# Nanobody mutations at the surface of an acyl-CoA-binding protein

The target was an acyl-CoA-binding protein from Solimonas sp. K1W22B-7, possibly a single domain of the full protein. Its site was largely helical, mixing charged and hydrophobic side chains with several histidines.

Target sequence: MRTPPLFLLALMSDLKQIFEAAMSRLRLTGSRSAITQEQALRLHALHLQALHGDAASQRMTFADLDERSRHEAWIRLRGMSRDDAMRRYIAEVEDIFALQRRA

Starting nanobody: QVQLQESGGGLVAAGGSLRLSCAASGNTLSIYAYGWYRQAPGKERELVASIADGRPPNYADSVKGRFTISRDNAKNTVYLAMASLKPEDTAVYYCAATSFWFGPGFRPGELDYQYWGQGTQVTVSS

A model of the two together, with the target as the first chain:
């Protein structure tokens, strides 16, 4: 392996910095990855949980069903700490790229 | 690890023009989208314009036809050209950016932006 897994770097470095690196990695290589809609919803929810914590419980007007699905995925993470959301985001990105290497 | 710095704000008479700049530094190659937001006293922050890779610019209805967002990738700078300014355009204008990419068709909402500038004041007088 030419690059250490991102979760190992999190044990040795600033968690927020590793989280941002995972996000950048996904952005820069995202056109080549086979991200499913469900993976994208999980990653988006983890991103919001990491940045803001728990979703507000107030009902919001949504522009479409996709926006509602994204908000509902975030609500399901209520109670998860920001650090745990970062760790789970990093692990999800690593799993995505590990599958791509095996495929 | 992206820093954003706005400039170009100031006082301008109604009907006038201003051009805001947002200089980005750090890991700018990873940025998917930039947005300009504004917040007037006593109001919630609102989207003014946004630009993302491979997509046409997006504008708030209140500024369509008067404002133009553009970017210069060589200078890592995003611009907001504002014309036909009105007193209701008075606000602090913030530049925002995100590396988050949700896939084709994704448009970031305000909560998706991870990097924010400190803001620049625009005041439009009668």
């Amino acid at each position: 392996m030419r690059t250490p897994p991102l979760f190992l770097l999190a044990l040795m470095s600033d968690l927020k910095q590793i989280f941002e690196a995972a996000m950048s990695r996904l952005r820069l290589t995202g056109s080549r990855s086979a991200i499913t809609q469900e993976q994208a919803l999980r990653l988006h929810a983890l991103h919001l949980q990491a940045l803001h914590g728990d979703a507000a419980s107030q009902r919001m007007t949504f522009a479409d069903l996709d926006e509602r699905s994204r908000h509902e995925a975030w609500i399901r993470l209520r109670g998860m700490s920001r650090d745990d959301a970062m760790r789970r985001y990093i692990a999800e990105v690593e799993d995505i790229f590990a599958l791509q290497r095996r495929a | 690890q992206v820093q954003l710095q706005e400039s170009g704000g100031g006082l301008v008479a109604a009907g006038g023009s201003l051009r805001l700049s947002c200089a980005a530094s750090g890991n700018t190659l990873s940025i998917y989208a930039y947005g300009w937001y504004r917040q007037a006293p006593g109001k919630e922050r609102e989207l003014v314009a946004s630009i993302a890779d491979g997509r046409p610019p997006n504008y708030a209805d209140s500024v369509k036809g008067r404002f133009t967002i553009s970017r210069d990738n060589a200078k890592n700078t995003v611009y907001l050209a504002m014309a036909s300014l009105k007193p209701e355009d008075t606000a602090v204008y913030y530049c925002a950016a995100t590396s988050f990419w949700f896939g084709p068709g994704f448009r970031p909402g305000e909560l998706d932006y991870q990097y924010w500038g400190q803001g620049t004041q625009v005041t439009v007088s009668s």

Numbering runs sequentially along each chain and follows no antibody scheme. All structures and changes in binding described here were computed, and none was measured.

Of the nanobody's three binding loops, CDR1 initially lay against target Ser24, Arg27 and Leu28, while CDR2 formed a salt bridge to Arg27. CDR3 covered a stretch that included target Glu20, Met23, His44, His47 and His52. Each round mutated the best design so far, called the parent, and was judged against it.

## Round 1: Ser30→Thr and Trp101→His

Ser30→Thr with Trp101→His was computed to be unfavorable, and the parent stayed. Binder Ser30 had hydrogen-bonded to target Ser24, while Trp101 had grazed target Arg27, Gly30 and Ser31. The variant could not be placed reliably, leaving it unclear whether the added methyl group or the smaller ring was responsible.

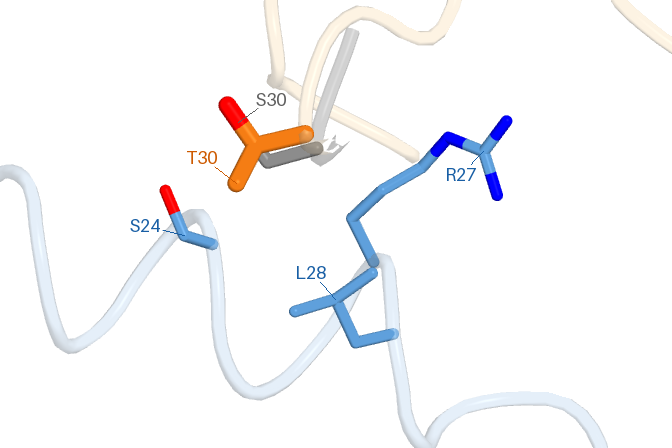
Ser30→Thr near target Ser24, Arg27 and Leu28, with the old side chain gray, the new one orange and target residues blue. Dashes in these pictures mark polar contacts in a single prediction; the description keeps to bonds found in a majority of the models.

## Round 2: Ser30→Asp and Tyr32→Phe

Ser30→Asp with Tyr32→Phe came out behind in the prediction and was dropped. The pair introduced a charge where serine had met target Ser24 and Leu28, and removed the hydroxyl from a ring resting against target Arg27. Without a dependable model of the complex, neither change could be singled out.

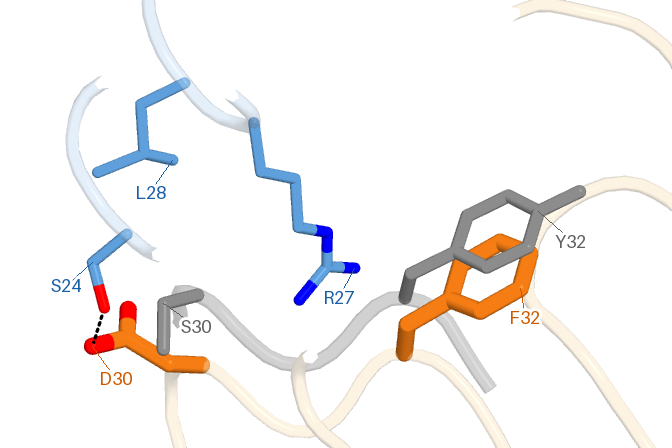
Ser30→Asp and Tyr32→Phe beside target Ser24, Arg27 and Leu28.

## Round 3: Ser99→Leu and Phe100→Asn

With Ser99→Leu and Phe100→Asn in CDR3, the modelled interaction got stronger, and this became the parent. Leu99 kept serine's contact with target Met23 and also reached Glu20. Phe100 had leaned on target Leu43, His44 and His47, whereas Asn100 touched Met23 and hydrogen-bonded to His47 and Tyr89. Binder Phe102 picked up target Leu43 and His47, and CDR1 contacts shifted. Better hydrophobic coverage and the new polar bonds may both have contributed.

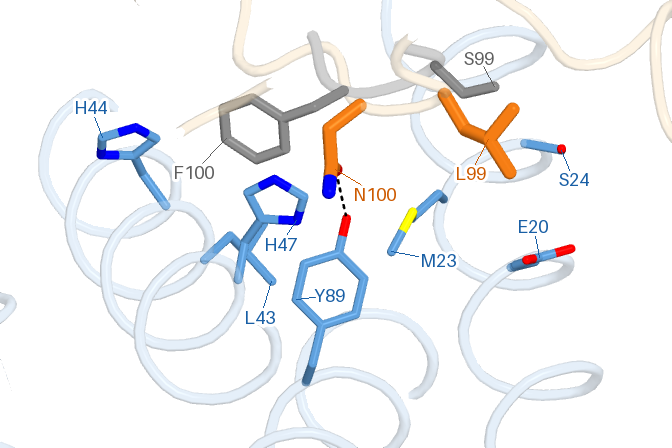
Ser99→Leu and Phe100→Asn among target Glu20, Met23, Leu43, His44, His47 and Tyr89.

## Round 4: Leu29→Phe and Gln114→Ser

Leu29→Phe with Gln114→Ser was predicted to be harmful and was not kept. Leu29 had made a backbone hydrogen bond to target Arg27, but Phe29 found no lasting partner, and binder Ser30 and Tyr32 also let go of that arginine. Gln114 had spanned target Met23, His47 and Leu51, while the shorter serine reached only Leu51. Contacts gained elsewhere apparently did not compensate.

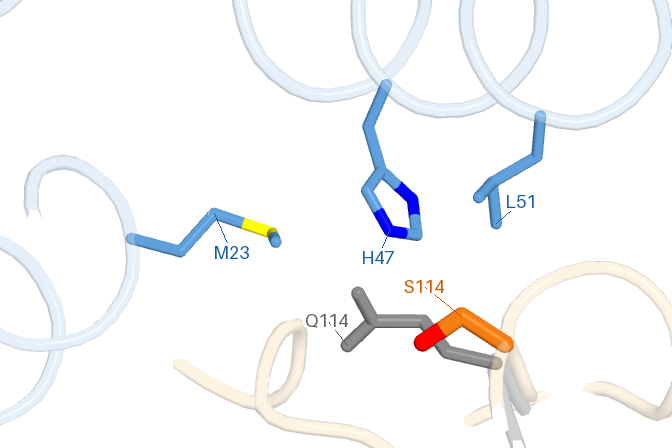
Gln114→Ser with target Met23, His47 and Leu51.

## Round 5: Leu99→Ser, Asn100→Phe and Glu110→Pro

Together, Leu99→Ser, Asn100→Phe and Glu110→Pro came out far behind in the prediction and were discarded. They undid round 3, removing the leucine against target Met23 and the amide bonded to target His47 and Tyr89. Glu110 had no stable target contact, though proline could have distorted the loop. The variant's placement was too uncertain to tell.

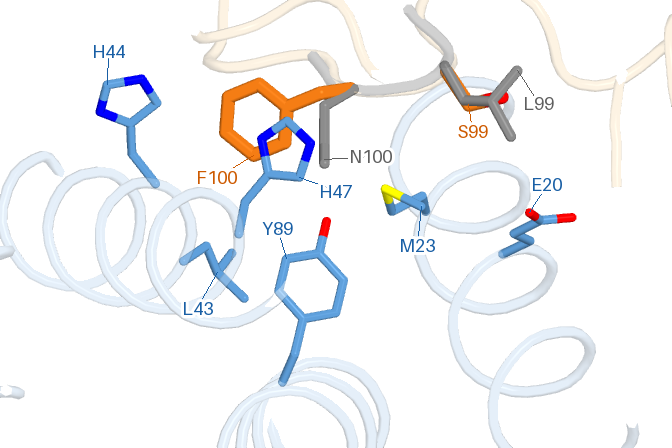
Leu99→Ser and Asn100→Phe near target Glu20, Met23, His47 and Tyr89.

## Round 6: Phe106→Tyr

Phe106→Tyr was computed to be favorable and was carried forward. The ring still rested on target His44, but now also hydrogen-bonded to it and touched target Arg70. The added hydroxyl probably suited this polar surface because it offered a bond while preserving the aromatic contact.

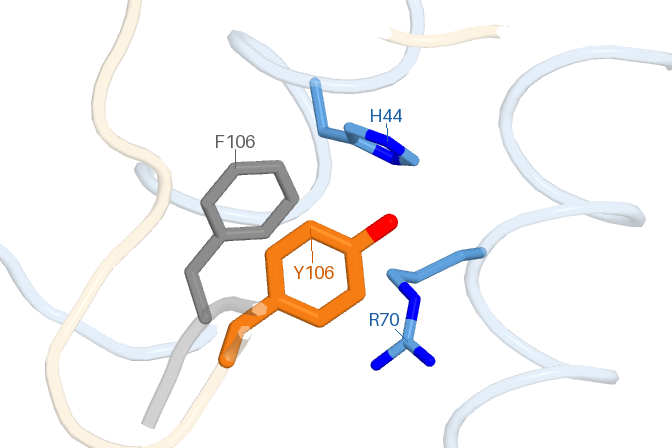
Phe106→Tyr beside target His44 and Arg70.

## Round 7: Phe102→Tyr

Phe102→Tyr made the modelled interaction much weaker, so the parent stood. Phe102 had lain against target His44 and His47. Tyrosine added target Leu26, Leu43 and Tyr89, with hydrogen bonds to His47 and Tyr89, gains that do not explain the result. However, binder Tyr106 lost its bond to target His44, and binder Asn100 already used the same partners as the new tyrosine, suggesting competition within the loop.

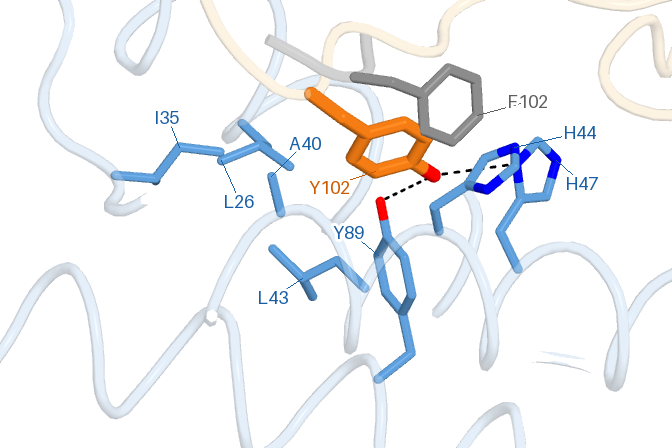
Phe102→Tyr among target Leu26, Leu43, His44, His47 and Tyr89.

## Round 8: Leu99→Ser, Phe102→Tyr and Tyr106→Phe

The combination of Leu99→Ser, Phe102→Tyr and Tyr106→Phe was predicted to be harmful and was set aside. Tyr102 hydrogen-bonded to target Tyr89 while binder Asn100 lost that bond, again suggesting competition. Ser99 only skimmed target Met23, and Phe106 lacked the hydrogen bond to target His44.

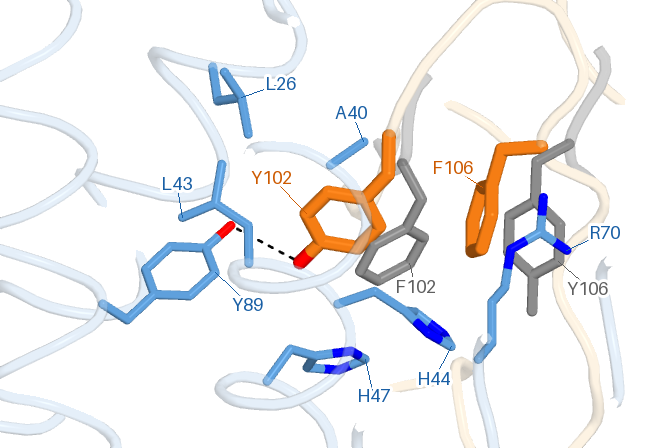
Phe102→Tyr and Tyr106→Phe with target His44, His47, Arg70 and Tyr89.

## Round 9: Tyr32→Phe and Thr98→Glu

Tyr32→Phe with Thr98→Glu was computed to be strongly unfavorable, leaving the parent unchanged. Tyr32 had rested on target Arg27, and Thr98 had brushed target His47. A longer, charged residue may have fitted poorly at the base of CDR3, but no trustworthy structure emerged to support this.

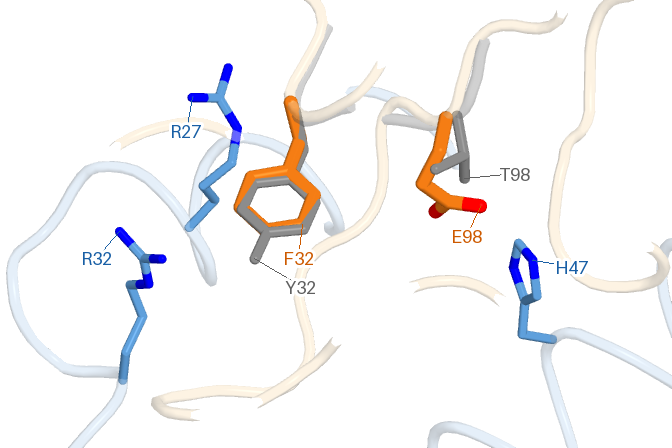
Tyr32→Phe and Thr98→Glu laid onto the parent's pose, near target Arg27, Arg32 and His47.

## Round 10: Tyr32→Ile and Tyr106→Val

After Tyr32→Ile and Tyr106→Val, the modelled interaction got far weaker, and neither was retained. Ile32 still contacted target Arg27. Val106, however, lost target His44 and scarcely reached Arg70, while binder Asp112 lost its backbone bond to target His47. The missing ring at 106 was a plausible cause, though it was not tested alone.

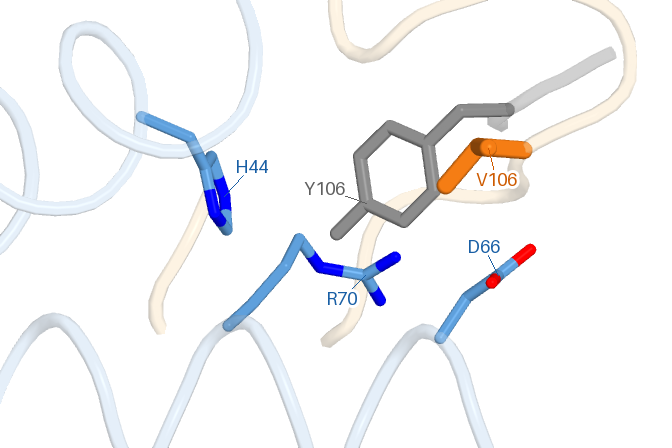
Tyr106→Val near target His44, Asp66 and Arg70.

## Round 11: Asp112→Asn and Gln114→Phe

Asp112→Asn with Gln114→Phe was predicted to be very harmful and was rejected. Asp112 had hydrogen-bonded to target His44 and His47, and Gln114 had lain across target Met23, His47 and Leu51. Either losing the charge or adding a bulky ring might have upset this stretch, but the new contacts could not be established.

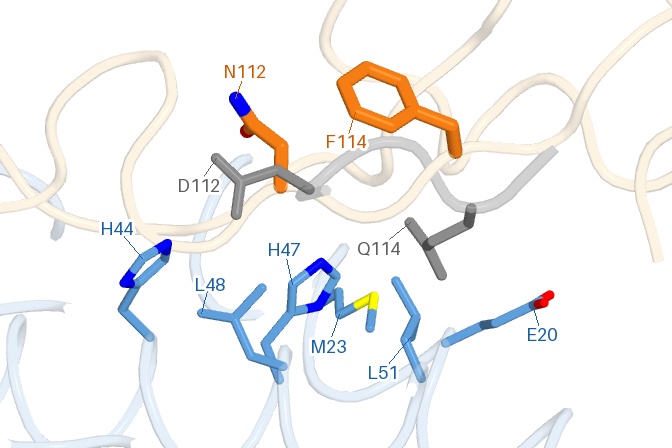
Asp112→Asn and Gln114→Phe overlaid on the parent's pose, with target Met23, His44, His47 and Leu51.

## Round 12: Gln114→Glu

Gln114→Glu came out behind in the prediction, so glutamine stayed. Glutamate kept target Met23 and Leu51 but lost His47, as did the backbone bond from binder Asp112. Since the shape hardly changed, the negative charge, in the vicinity of target Glu20, was the likely difficulty.

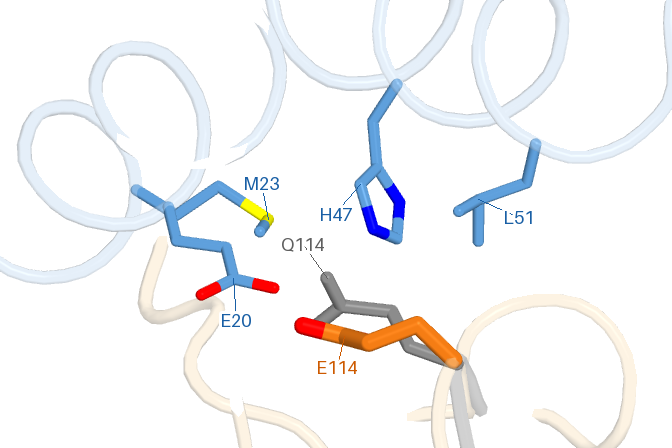
Gln114→Glu among target Glu20, Met23, His47 and Leu51.

## Round 13: Leu99→Ser

On its own, Leu99→Ser was computed to be highly unfavorable and was not adopted. Leucine had covered target Glu20 and Met23, whereas serine made only glancing contact with Met23 and Arg27. This suggested that nonpolar bulk mattered here. The penalty exceeded that of round 8, which included the same mutation, so the effects did not simply add.

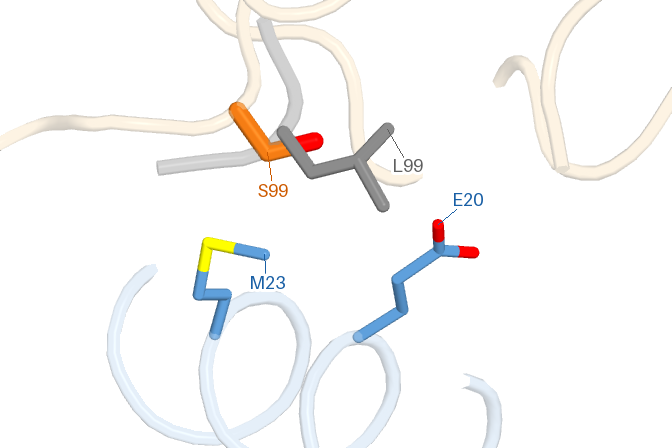
Leu99→Ser beside target Glu20 and Met23.

## Round 14: Thr98→Gly and Tyr113→His

Thr98→Gly with Tyr113→His fell far behind in the prediction and was dropped. Thr98 and Tyr113 had only lightly touched target His47 and Leu51, respectively, and the variant had no reliable placement. Contacts therefore did not explain the loss, although these residues may have supported the shape of CDR3.

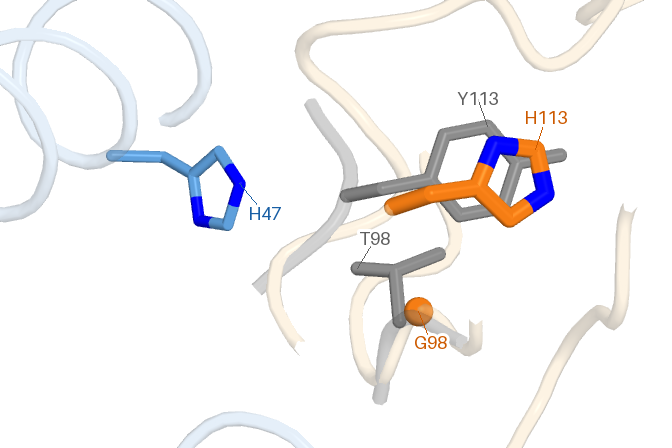
Thr98→Gly and Tyr113→His superimposed on the parent's pose, with target His47.

## Round 15: Asn27→Phe and Leu99→Ala

Asn27→Phe and Leu99→Ala left the modelled interaction much weaker, and the parent remained. Like serine, alanine at 99 lost target Glu20 and hardly reached Met23. Binder Asn27 had grazed target Glu20, while Phe27 made no consistent contact. Hydrogen bonds from binder Gln1, Leu29 and Ser30 also disappeared, so both mutations may have contributed.

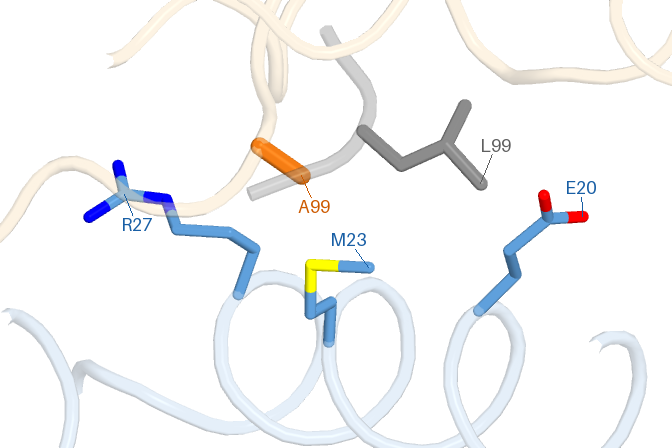
Leu99→Ala near target Glu20, Met23 and Arg27.

## Round 16: Tyr115→Gln

Tyr115→Gln was predicted to be markedly harmful, and tyrosine stayed. It had hydrogen-bonded to target Glu20, which glutamine only brushed. An amide can also donate a hydrogen bond, but it probably lacked the reach and rigidity of the phenol ring.

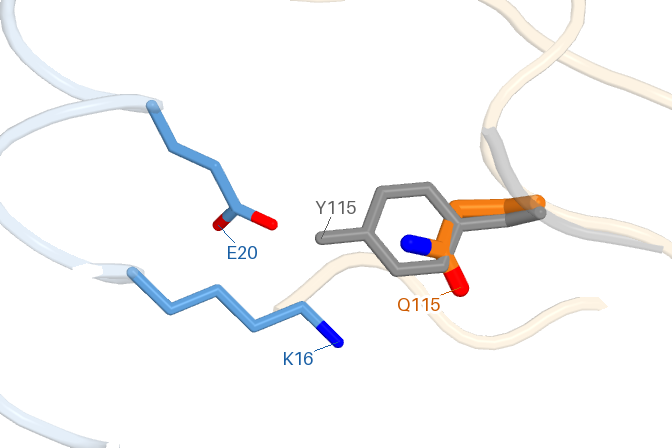
Tyr115→Gln with target Lys16 and Glu20.

## Round 17: Asp112→Pro

Asp112→Pro was computed to be strongly unfavorable and was discarded. Aspartate had bonded to target His44 and, through the backbone, to target His47. Proline lacks both the carboxylate and a backbone NH, and it restricts loop geometry. Any of these could have mattered, as the variant's position remained unresolved.

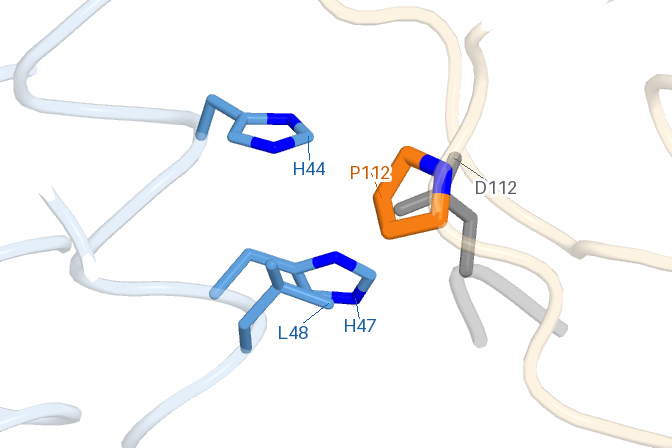
Asp112→Pro beside target His44, His47 and Leu48.

## Round 18: Asn100→Gly, Phe102→Tyr and Tyr106→Phe

Asn100→Gly, Phe102→Tyr and Tyr106→Phe together came out ahead in the prediction, giving a new parent. Gly100 gave up the hydrogen bonds to target His47 and Tyr89. Tyr102 took them over, keeping target His44 and adding Leu26 and Leu43. Phe106 stayed against target His44 without a hydrogen bond, and binder Tyr115 settled against target Glu20.

Tyr102 had fared poorly in rounds 7 and 8, both with Asn100 present. Removing that side chain plausibly made room for the tyrosine, although no variant isolated the glycine's effect.

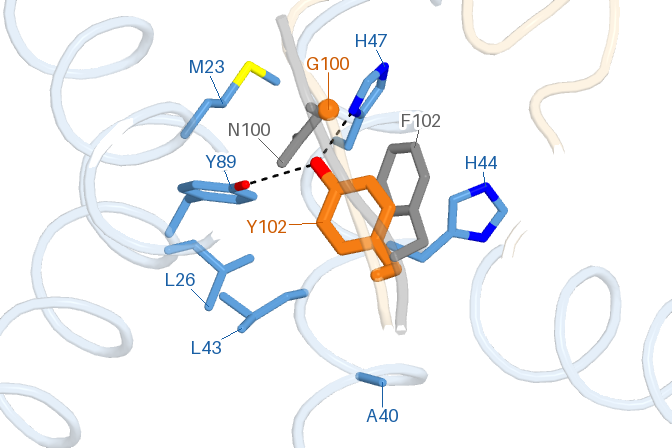
Asn100→Gly and Phe102→Tyr among target Met23, Leu26, Leu43, His44, His47 and Tyr89.

## Round 19: Gln114→Tyr

With Gln114→Tyr the modelled interaction got weaker, and glutamine was retained. The ring kept target Leu51 and reached Glu20 but gave up Met23 and His47. A flexible, neutral amide seemed to span this surface better.

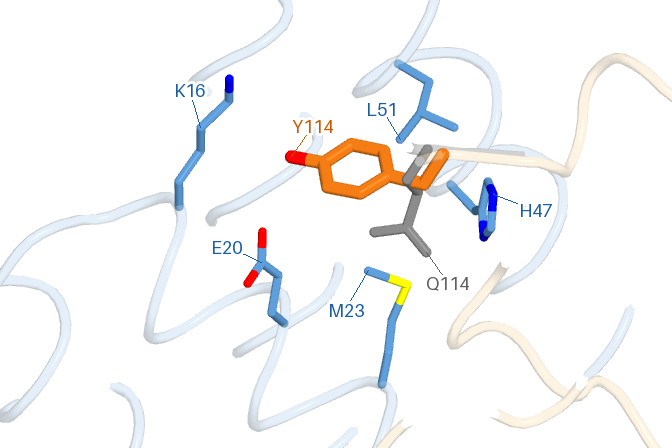
Gln114→Tyr near target Glu20, Met23, His47 and Leu51.

## The final design and what the target favors

The best design came from round 18 and stood far ahead of the start in the prediction. Its net mutations were Ser99→Leu, Phe100→Gly and Phe102→Tyr.

Final nanobody: QVQLQESGGGLVAAGGSLRLSCAASGNTLSIYAYGWYRQAPGKERELVASIADGRPPNYADSVKGRFTISRDNAKNTVYLAMASLKPEDTAVYYCAATLGWYGPGFRPGELDYQYWGQGTQVTVSS

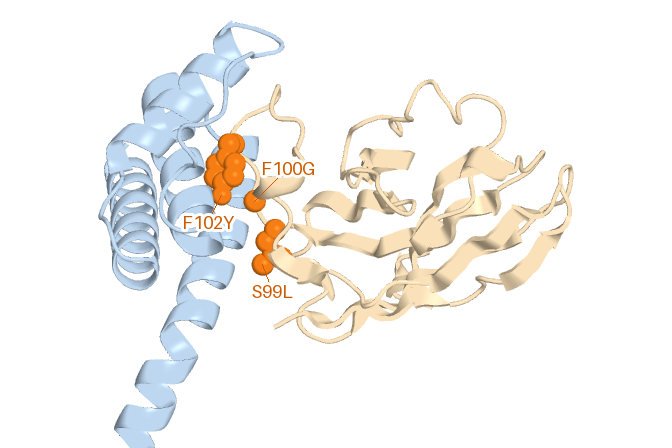
The whole final complex, with the target pale blue, the binder pale orange and side chains that differ from the start as orange spheres.

The predictions favored an interface carried mainly by CDR3. At binder position 99 they preferred leucine against target Glu20 and Met23. Target His47 and Tyr89 appeared best served by one side chain bonding to both: Asn100 or, in the best design, Tyr102 accompanied by Gly100. An aromatic ring at binder 106 covered target His44, with tyrosine preferred in the Asn100 and Phe102 background and phenylalanine present in the final one.

Further along the loop, the predictions favored Asp112 bonding to target His44 and His47, neutral Gln114 across target Met23, His47 and Leu51, and Tyr115 reaching target Glu20. Binder Ser30, Tyr32, Asp53 and Trp101 surrounded target Arg27, and binder Leu111 met target His52 and Trp74, although none of these was mutated alone.

The predictions argued against small residues at binder 99, Tyr102 alongside Asn100, proline at 112, an acid or a bulky ring at 114, and glutamine at 115. Valine at 106 and changes at 98 and 113 also warranted caution, though they appeared only in combinations. Above all, the predictions favored choosing neighboring side chains together, so that they do not compete for the same target partners.